Substitutions in an antibody Fv against a DUF2630 family protein

The target is a DUF2630 family protein from Amycolatopsis.

Target sequence: MGPTSRAITDRLATLLDEEHDLRTRALHHGGGLSDTEQARLRKLEDELDAVMRLLEQRRALSVFDDNDGAAPADEN

Starting Fv, numbered sequentially along each chain: VH: QVQLQESGPGLVKPSQTLSLTCSFSGFSLDTHRYGVGWIRQPSGKGLEWLAHIYSLDLKSYNPSLKSRLTISKDTSKNQVSLKITSVTAADTAVYFCARIDLLGSAFDSWGQGTLVTVSS VL: DIQMTQSTSSLSASVGDRVTITCRASQSIDNELNWYQQKPGKAVKLLIYWASNLQSGVPSRFSGSGSGTDYTLTISSLQQEDFATYFCQQGYAGPLTFGQGTKLEIK

Backbone model:
Amino acid sequence: MGPTSRAITDRLATLLDEEHDLRTRALHHGGGLSDTEQARLRKLEDELDAVMRLLEQRRALSVFDDNDGAAPADEN
Amino acid sequence: QVQLQESGPGLVKPSQTLSLTCSFSGFSLDTHRYGVGWIRQPSGKGLEWLAHIYSLDLKSYNPSLKSRLTISKDTSKNQVSLKITSVTAADTAVYFCARIDLLGSAFDSWGQGTLVTVSS
Amino acid sequence: DIQMTQSTSSLSASVGDRVTITCRASQSIDNELNWYQQKPGKAVKLLIYWASNLQSGVPSRFSGSGSGTDYTLTISSLQQEDFATYFCQQGYAGPLTFGQGTKLEIK
Repeated sequence: MGPTSRAITDRLATLLDEEHDLRTRALHHGGGLSDTEQARLRKLEDELDAVMRLLEQRRALSVFDDNDGAAPADEN
Repeated sequence: QVQLQESGPGLVKPSQTLSLTCSFSGFSLDTHRYGVGWIRQPSGKGLEWLAHIYSLDLKSYNPSLKSRLTISKDTSKNQVSLKITSVTAADTAVYFCARIDLLGSAFDSWGQGTLVTVSS
Repeated sequence: DIQMTQSTSSLSASVGDRVTITCRASQSIDNELNWYQQKPGKAVKLLIYWASNLQSGVPSRFSGSGSGTDYTLTISSLQQEDFATYFCQQGYAGPLTFGQGTKLEIK
């Protein structure tokens, strides 16, 4: 699991830092985010959704070799 | 300043459902980095992770308990709830909610805990 | 499930001592290891994340090290306020699991 898990978490850390920066600018600047910044934030959120789901699913799969298609971590 | 506080019933009878609520401030479940998890500790014993939830309704449950657990969130109220069905004396513990950081799955801020006793 | 073993359940030490607490994972956890401090009547406190990173606000006398399956928490010069129970926890794979704890007591 080593290099792939680290690569996922390294990428995630970078994306989370950028999300924080953009959201902080939106809160502390009078005009809010520019059109370019808003577009970047939307794209960033899509990327974060995908990486987050991959990471949490991999964490669940690495413990459970469940091949019935049910995802225990997503149950409810 | 991040703060979390548990609320629960104190005493629950066997076979009933235990309901817990975590109220928090200083962060939001609108972003991806942070979630809220539940950990319990029987008296004089170790810590057991129960479940956690992130912004996308992305939920993870302890598989030894998953058939009895339901975690949910109300993002607008900054609340996360946990239900445990069919409780027994083995469910007697102090219950903590804590903020989980997606990076490394670390619980970086904890509530003070609430004691739940299952007694007939 | 990844089991986290703290082989010492209780450890006695004096103020000023160098204290080492160990934690072993049943399989490699790639440095996704966190350390916590628990005192009666207080919220549990994160000390170390990702094996060796000091959490903001935690005194520099705390440090973490290790890799693979073997990890340590070190307190370089024990202070009166450091008498507590210490837990390790792995974040590598679900279910998330904790060691059983090491209670650090005054000698």

None of these binders has been made or tested, so every structure and outcome is a computed prediction.

1. Problem: Do light Asp30Thr and light Gly94Lys improve binding to the target? Solution: No, predicted binding is far worse, and the starting design remains the baseline. There, light Asp30 forms a salt bridge with target Arg6, and light Gly94 shares a backbone hydrogen bond with target Arg59. The mutant cannot be placed reliably on the target, so its contacts are unknown. Removing an acid beside one arginine and adding a positive charge beside another could both be costly.

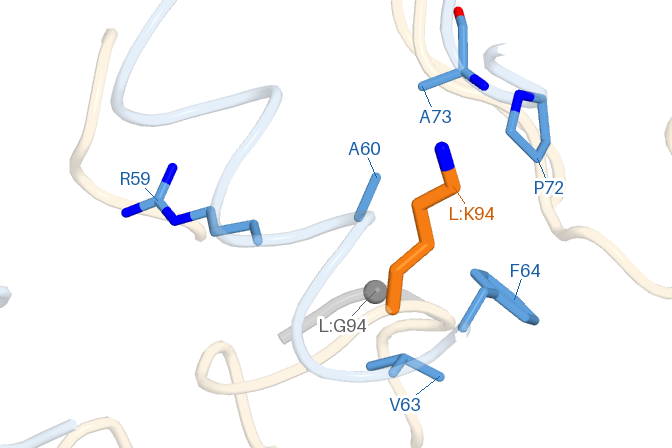
Light Gly94Lys overlaid on the baseline pose near target Arg59, Ala60 and Val63, with the old side chain gray, the new one orange and target residues blue. Each close-up shows one of several predicted models, with close polar atoms joined by dashes; the text counts only contacts that most of the models share.

2. Problem: Is the mutant with heavy Arg33Met and light Glu32Tyr a stronger binder, a weaker binder, or unchanged? Solution: A far weaker binder, by prediction. In the baseline, heavy Arg33 rests against target Leu16, while light Glu32 hydrogen-bonds to target Ser5 and pairs with target Arg59. No trustworthy arrangement emerges for the mutant. Tyrosine cannot supply that salt bridge, which may matter, although the methionine could share the blame.

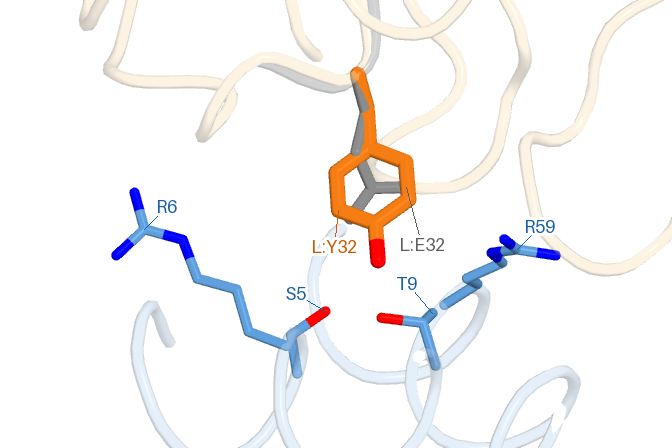
Light Glu32Tyr overlaid on the baseline pose, with target Ser5, Arg6, Thr9 and Arg59.

3. Problem: Would heavy Leu56Gly with heavy Gly104Ser make binding worse or better? Solution: Better in the prediction, and this mutant becomes the baseline. Heavy Leu56 in CDR-H2 lies against target Asp49 and Met52, whereas glycine holds no steady contact here. Heavy position 104 only grazes target Arg59 either way. Elsewhere, heavy His32 gains packing and a backbone hydrogen bond with target Glu19, and heavy Leu103 reaches target Thr9. The pair may let neighboring loops settle more closely.

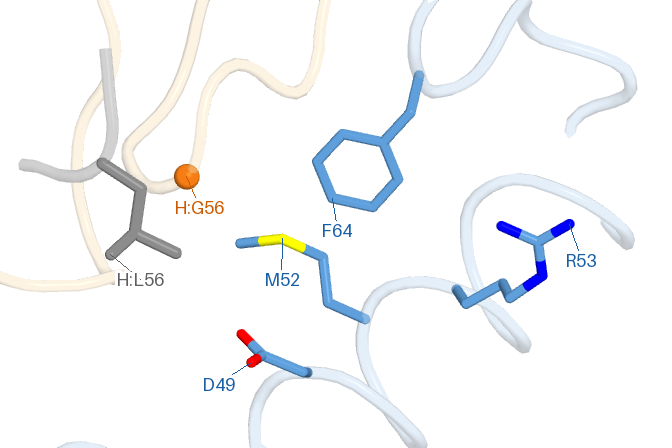
Heavy Leu56Gly with target Asp49, Met52, Arg53 and Phe64.

4. Problem: What does heavy His32Ile do to affinity? Solution: It lowers predicted affinity. The histidine, in CDR-H1, hydrogen-bonds to target Glu19, Glu45 and Asp49 while touching target Leu48 and Met52. Isoleucine sits against target Leu48, Asp49 and Met52 but makes none of those bonds, and the binder shifts. A site ringed by acids appears to need a hydrogen-bond donor as well as bulk.

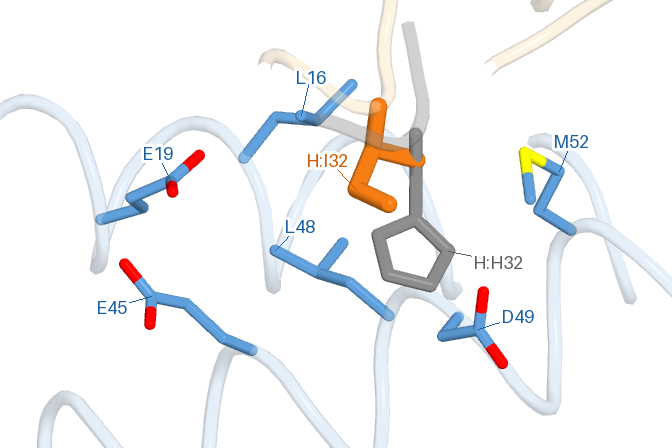
Heavy His32Ile among target Glu19, Glu45, Leu48, Asp49 and Met52.

5. Problem: What would you expect heavy Leu103Thr and heavy Ser105Phe to do to binding? Solution: They are expected to weaken it greatly. In CDR-H3, heavy Leu103 spans target Thr9, Leu12, Ala13 and Leu16, of which threonine keeps only Leu12. Phenylalanine trades the serine's hydrogen bond to target Arg59 for packing against target Glu56, Arg59 and Leu61. The binder moves, and heavy positions 102 and 103 lose their backbone bonds to target Arg59. The new packing apparently cannot repay these losses.

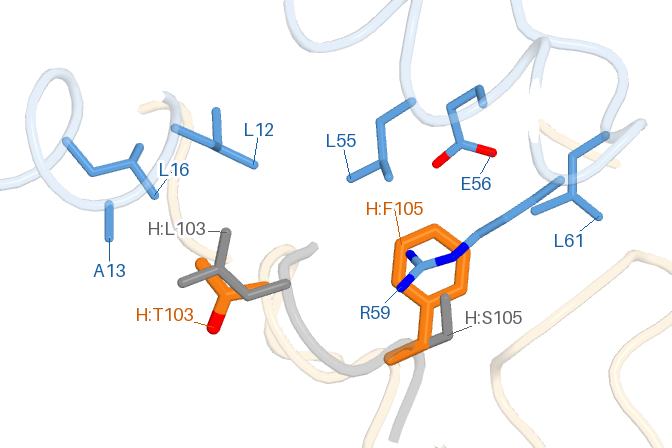
Heavy Leu103Thr and heavy Ser105Phe with target Leu12, Leu16, Glu56, Arg59 and Leu61.

6. Problem: What is your call on heavy Ser60Gln with heavy Tyr61Ser: keep, cut, or indifferent? Solution: Indifferent; predicted binding is flat, and the baseline stands. Heavy Ser60 only brushes target Glu56, while the longer glutamine bonds to that residue's backbone. Heavy position 61 has no lasting contact in either form. The pose shifts and light Asp30 picks up target Met1, yet these added contacts bring no evident benefit.

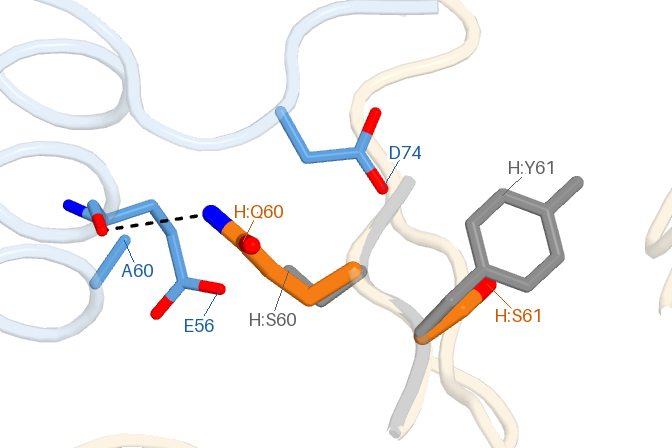
Heavy Ser60Gln and heavy Tyr61Ser near target Glu56, Ala60 and Asp74, with the old binder overlaid on the new pose.

7. Problem: Do heavy Tyr54Asn and light Tyr92Gln improve binding? Solution: No, they make modelled binding worse. Heavy Tyr54 leans on target Met52, a contact the smaller asparagine gives up. Light position 92 skims target Arg58 and Arg59 before and after. The binder shifts, and heavy Leu102 loses target Leu12. Thinner hydrophobic packing is a plausible cause, though the two substitutions are not separated.

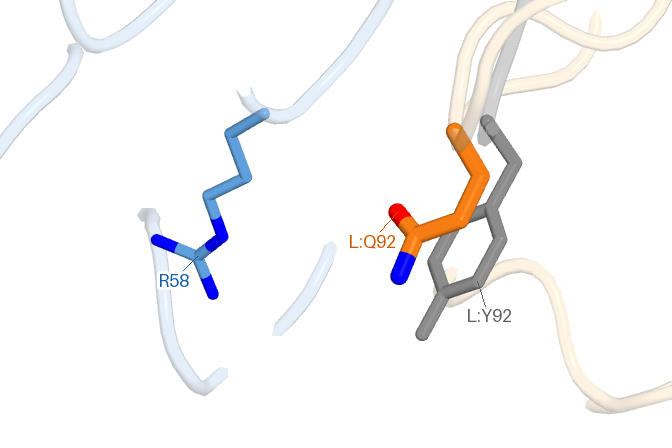
Light Tyr92Gln beside target Arg58.

8. Problem: Where does light Gly94Leu belong: stronger binder, weaker binder, or no change? Solution: Stronger binder, as computed, and it becomes the baseline. Glycine at this CDR-L3 position offers only a backbone hydrogen bond to target Arg59. With an adjustment of the pose, leucine preserves that bond and adds packing against target Arg59 and Ala60. The gain probably comes from covering nonpolar surface at the end of the target helix.

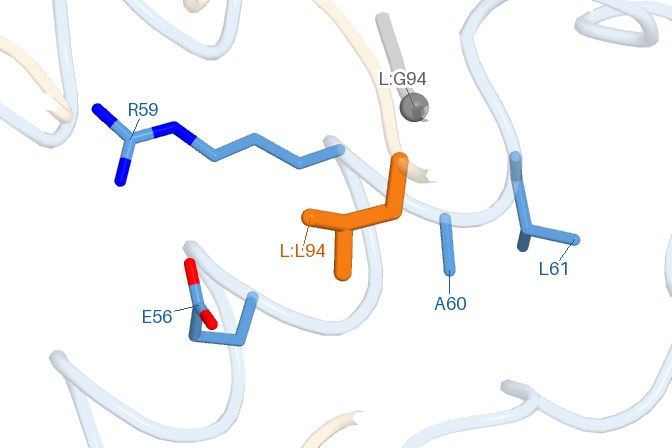
Light Gly94Leu with target Glu56, Arg59, Ala60 and Leu61.

9. Problem: Would heavy Ser105Met with light Trp50Ser make this binder worse or better? Solution: Worse, according to the prediction. Methionine touches target Arg59 but loses the serine's hydrogen bond to it, and light position 50 gives up a faint contact with target Arg6. Despite some gains elsewhere, heavy Leu102 loses target Leu55 and heavy Leu103 loses target Thr9. As in mutant 5, a large nonpolar residue at heavy position 105 may unsettle CDR-H3, but neither mutant tests that alone.

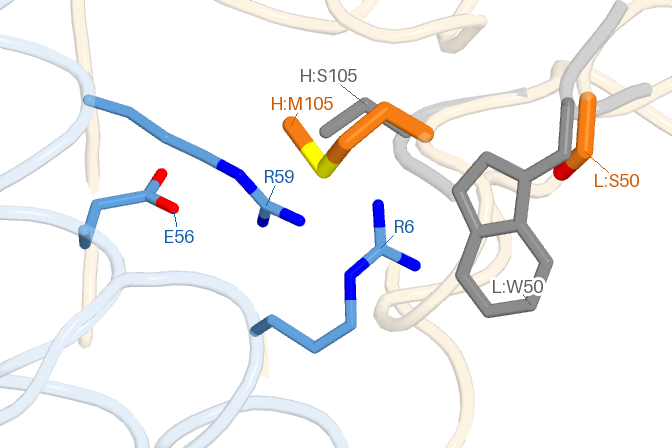
Heavy Ser105Met and light Trp50Ser with target Arg6, Glu56 and Arg59.

10. Problem: What does heavy His32Lys do to affinity? Solution: Nothing meaningful; predicted affinity holds steady, and histidine stays. Lysine loses the side-chain hydrogen bond to target Glu19 but keeps the backbone one and forms a salt bridge with target Asp49. It still lies against target Glu45, Leu48 and Met52. A hydrocarbon stem with a charged tip seems to serve this mixed surface about as well as the ring.

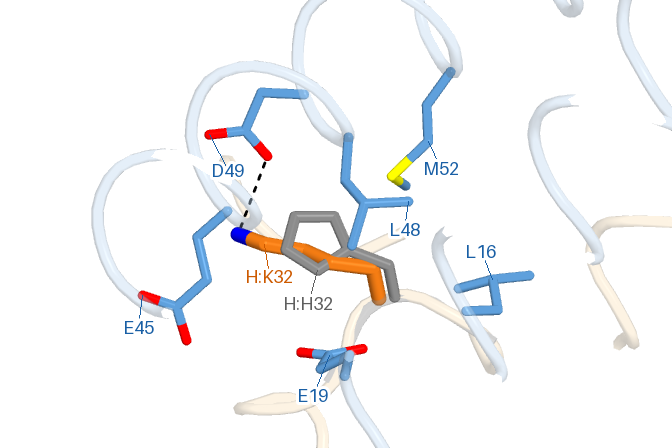
Heavy His32Lys among target Glu19, Glu45, Leu48, Asp49 and Met52.

11. Problem: What, if anything, should heavy Lys59Phe and light Leu94Gln do to binding? Solution: Probably nothing, the prediction says, and neither is carried forward. Heavy position 59 makes no steady contact with either side chain. Glutamine keeps the leucine's backbone bond and its packing against target Arg59 and Ala60. It also bonds to target Glu56, but heavy Ser60 loses its own bond to that acid, so the exchange may cancel out.

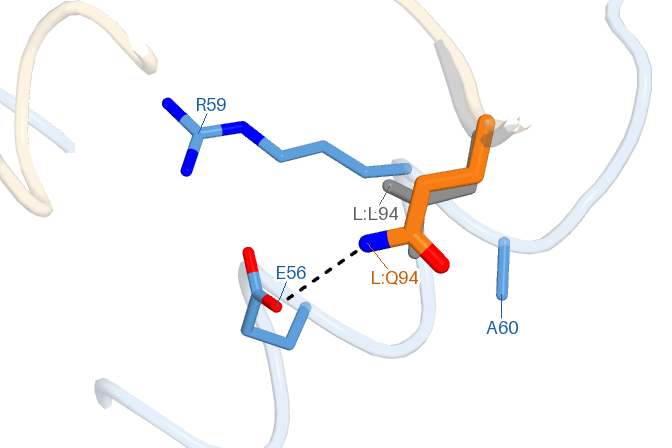
Light Leu94Gln with target Glu56, Arg59 and Ala60.

12. Problem: Keep, cut, or indifferent for heavy Asp30Ser with light Ala93Ser? Solution: Indifferent; computed binding is level, and the baseline is unchanged. Heavy position 30 bonds to target Arg23 through its backbone, which serine does just as aspartate does. Light position 93 remains on the fringe of target Arg59, Ser62 and Val63. Neither side chain appears to carry much of the interface.

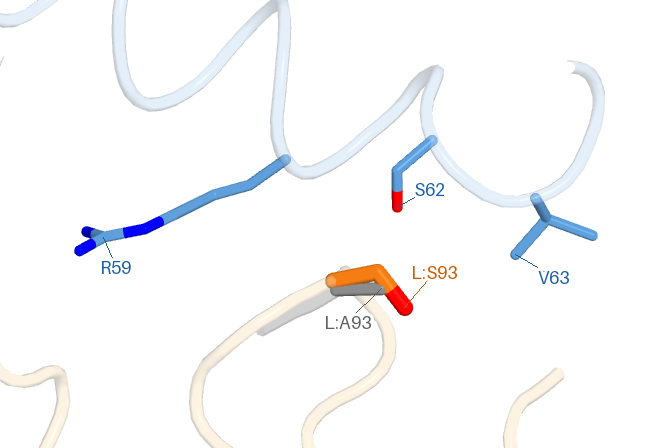
Light Ala93Ser near target Arg59, Ser62 and Val63.

13. Problem: Do heavy His32Arg and heavy Ser104Gly improve binding? Solution: No, binding is predicted to worsen. Arginine forms salt bridges with target Glu45 and Asp49, but abandons the histidine's bonds to target Glu19 and brings positive charge close to target Arg23. Heavy Asp30 and Thr31 both lose hold of that residue, which suggests repulsion. Heavy position 104 still only grazes target Arg59, though its return to glycine may also contribute.

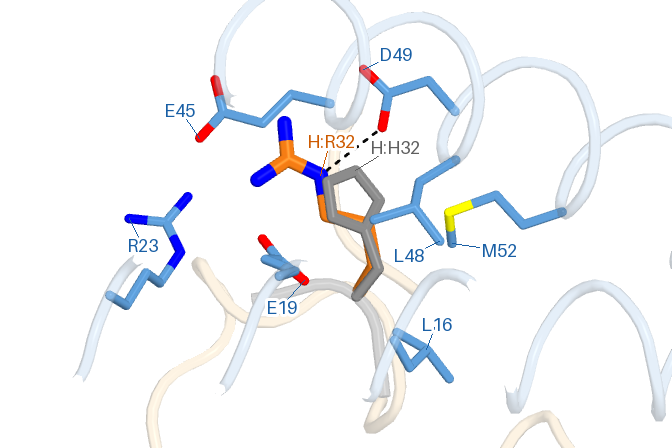
Heavy His32Arg with target Glu19, Arg23, Glu45 and Asp49.

14. Problem: What do heavy Asp30Ser and heavy Leu102Ile do to affinity? Solution: They raise predicted affinity, and both enter the baseline. Serine keeps the backbone bond to target Arg23. Isoleucine retains the leucine's contacts with target Leu12, Met52, Leu55 and Arg59 and adds packing against target Glu56, which heavy Tyr54 releases. Its different branching may fit better between the helices. The neutral result of mutant 12 is consistent with that reading, but neither substitution is tried alone.

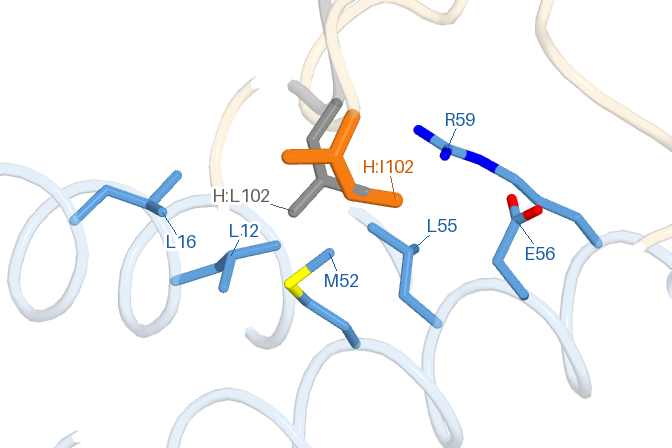
Heavy Leu102Ile with target Leu12, Met52, Leu55, Glu56 and Arg59.

15. Problem: How would you sort heavy His32Val with light Tyr92Trp: stronger, weaker, or no change? Solution: Weaker, as modelled. Valine touches target Leu48 and Met52 but forfeits the hydrogen bonds to target Glu19 and Asp49. Tryptophan reaches target Ser5, where tyrosine has only glancing contacts. As the pose shifts, the light chain gains bonds to target Arg59, while heavy Thr31 and Ile102 lose some packing. The echo of mutant 4 suggests that lost polarity at heavy position 32 contributes.

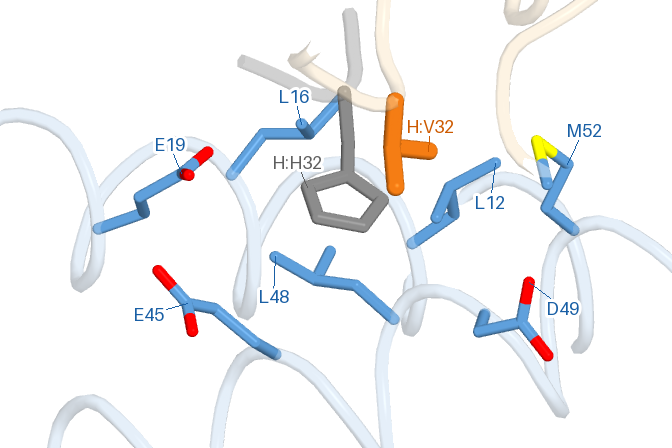
Heavy His32Val among target Glu19, Leu48, Asp49 and Met52.

16. Problem: Would light Glu32Asp make binding worse or better? Solution: Neither, in the prediction, so glutamate stays. In this baseline the CDR-L1 residue rests against target Met1, without the salt bridge to target Arg59 seen in the starting design. Aspartate keeps both the contact and the negative charge, which may be why shortening the side chain matters so little.

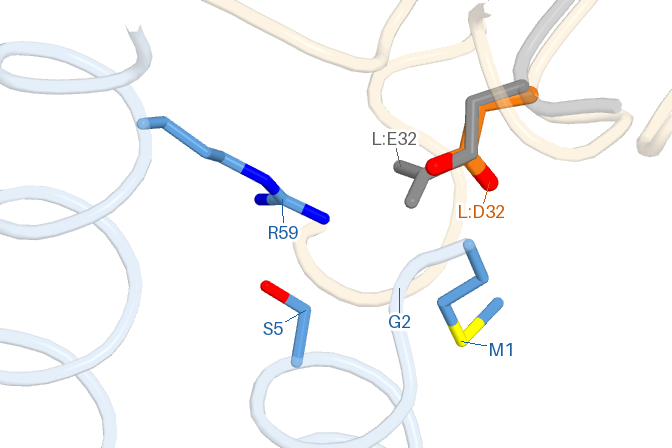
Light Glu32Asp with target Met1, Gly2, Ser5 and Arg59.

17. Problem: What would you expect of heavy Asp57Tyr? Solution: Probably nothing; predicted binding is about the same, and the baseline holds. The CDR-H2 aspartate scarcely meets target Arg53, whereas tyrosine lies against target Glu75, near the end of the chain. That contact falls outside the main helical site and may be too peripheral to help.

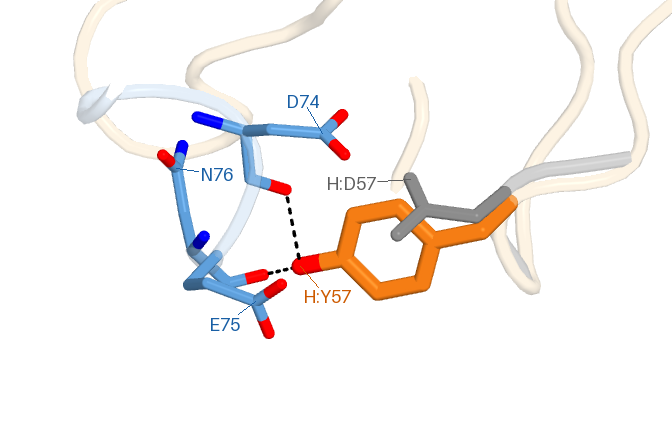
Heavy Asp57Tyr near target Asp74, Glu75 and Asn76, with the old binder overlaid on the new pose.

18. Problem: What is the call on heavy Ser30Trp with light Ala93Leu: keep, cut, or indifferent? Solution: Indifferent; modelled binding is flat, and neither is adopted. Tryptophan loses the backbone bond to target Arg23 and only brushes it and target Glu19. Leucine packs against target Arg59 and Leu61, where alanine makes little contact. A loss at one edge may offset a gain at the other.

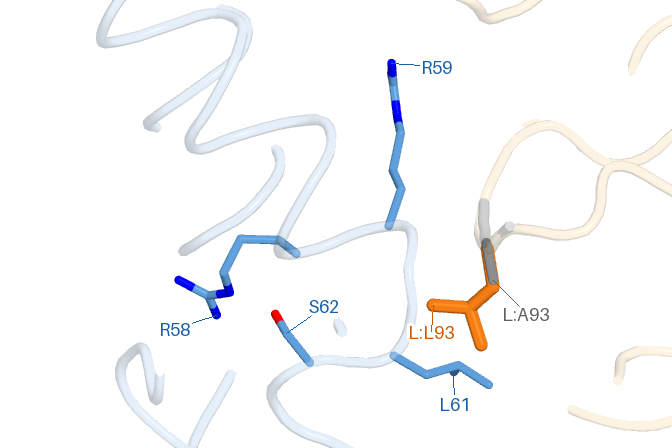
Light Ala93Leu with target Arg58, Arg59, Leu61 and Ser62.

The best design overall is mutant 14, which has a confidently modelled interface and is predicted to bind far better than the starting Fv. It carries heavy Asp30Ser, Leu56Gly, Leu102Ile and Gly104Ser, together with light Gly94Leu.

Final sequence: VH: QVQLQESGPGLVKPSQTLSLTCSFSGFSLSTHRYGVGWIRQPSGKGLEWLAHIYSGDLKSYNPSLKSRLTISKDTSKNQVSLKITSVTAADTAVYFCARIDILSSAFDSWGQGTLVTVSS VL: DIQMTQSTSSLSASVGDRVTITCRASQSIDNELNWYQQKPGKAVKLLIYWASNLQSGVPSRFSGSGSGTDYTLTISSLQQEDFATYFCQQGYALPLTFGQGTKLEIK

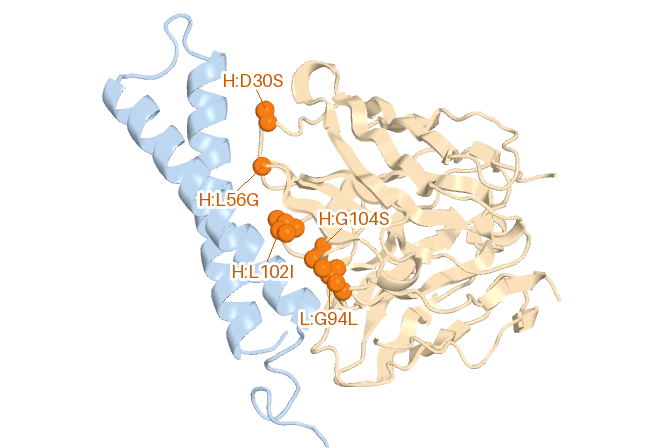
The whole final complex, with the target pale blue, the binder pale orange and side chains that differ from the start as orange spheres.

What does this target want from a binder? The predictions favor a hydrophobic center with well-placed polar partners around it. Heavy Ile102 and Leu103 cover target Leu12, Leu16, Met52 and Leu55, with heavy Tyr54 and Leu58 adding packing at target Met52. Target Arg59 is held by the small hydroxyl side chain of heavy Ser105 and by the backbones of heavy Ile102, heavy Leu103 and light Leu94. Heavy His52 and Ser60 supply hydrogen bonds to target Glu56.

At heavy position 32, the predictions favor histidine or lysine, which combine packing with bonds to the target's acids. At light position 94 they favor a side chain that reaches target Arg59 and Ala60, such as leucine or glutamine. Heavy Gly56 and Ser104 are supported as a pair.

The predictions argue against a purely nonpolar residue at heavy position 32. Less firmly, because the evidence comes from paired substitutions, they also disfavor arginine there, smaller polar residues at heavy positions 54 and 103, bulk at heavy position 105, lysine at light position 94, and removal of the acids at light positions 30 and 32.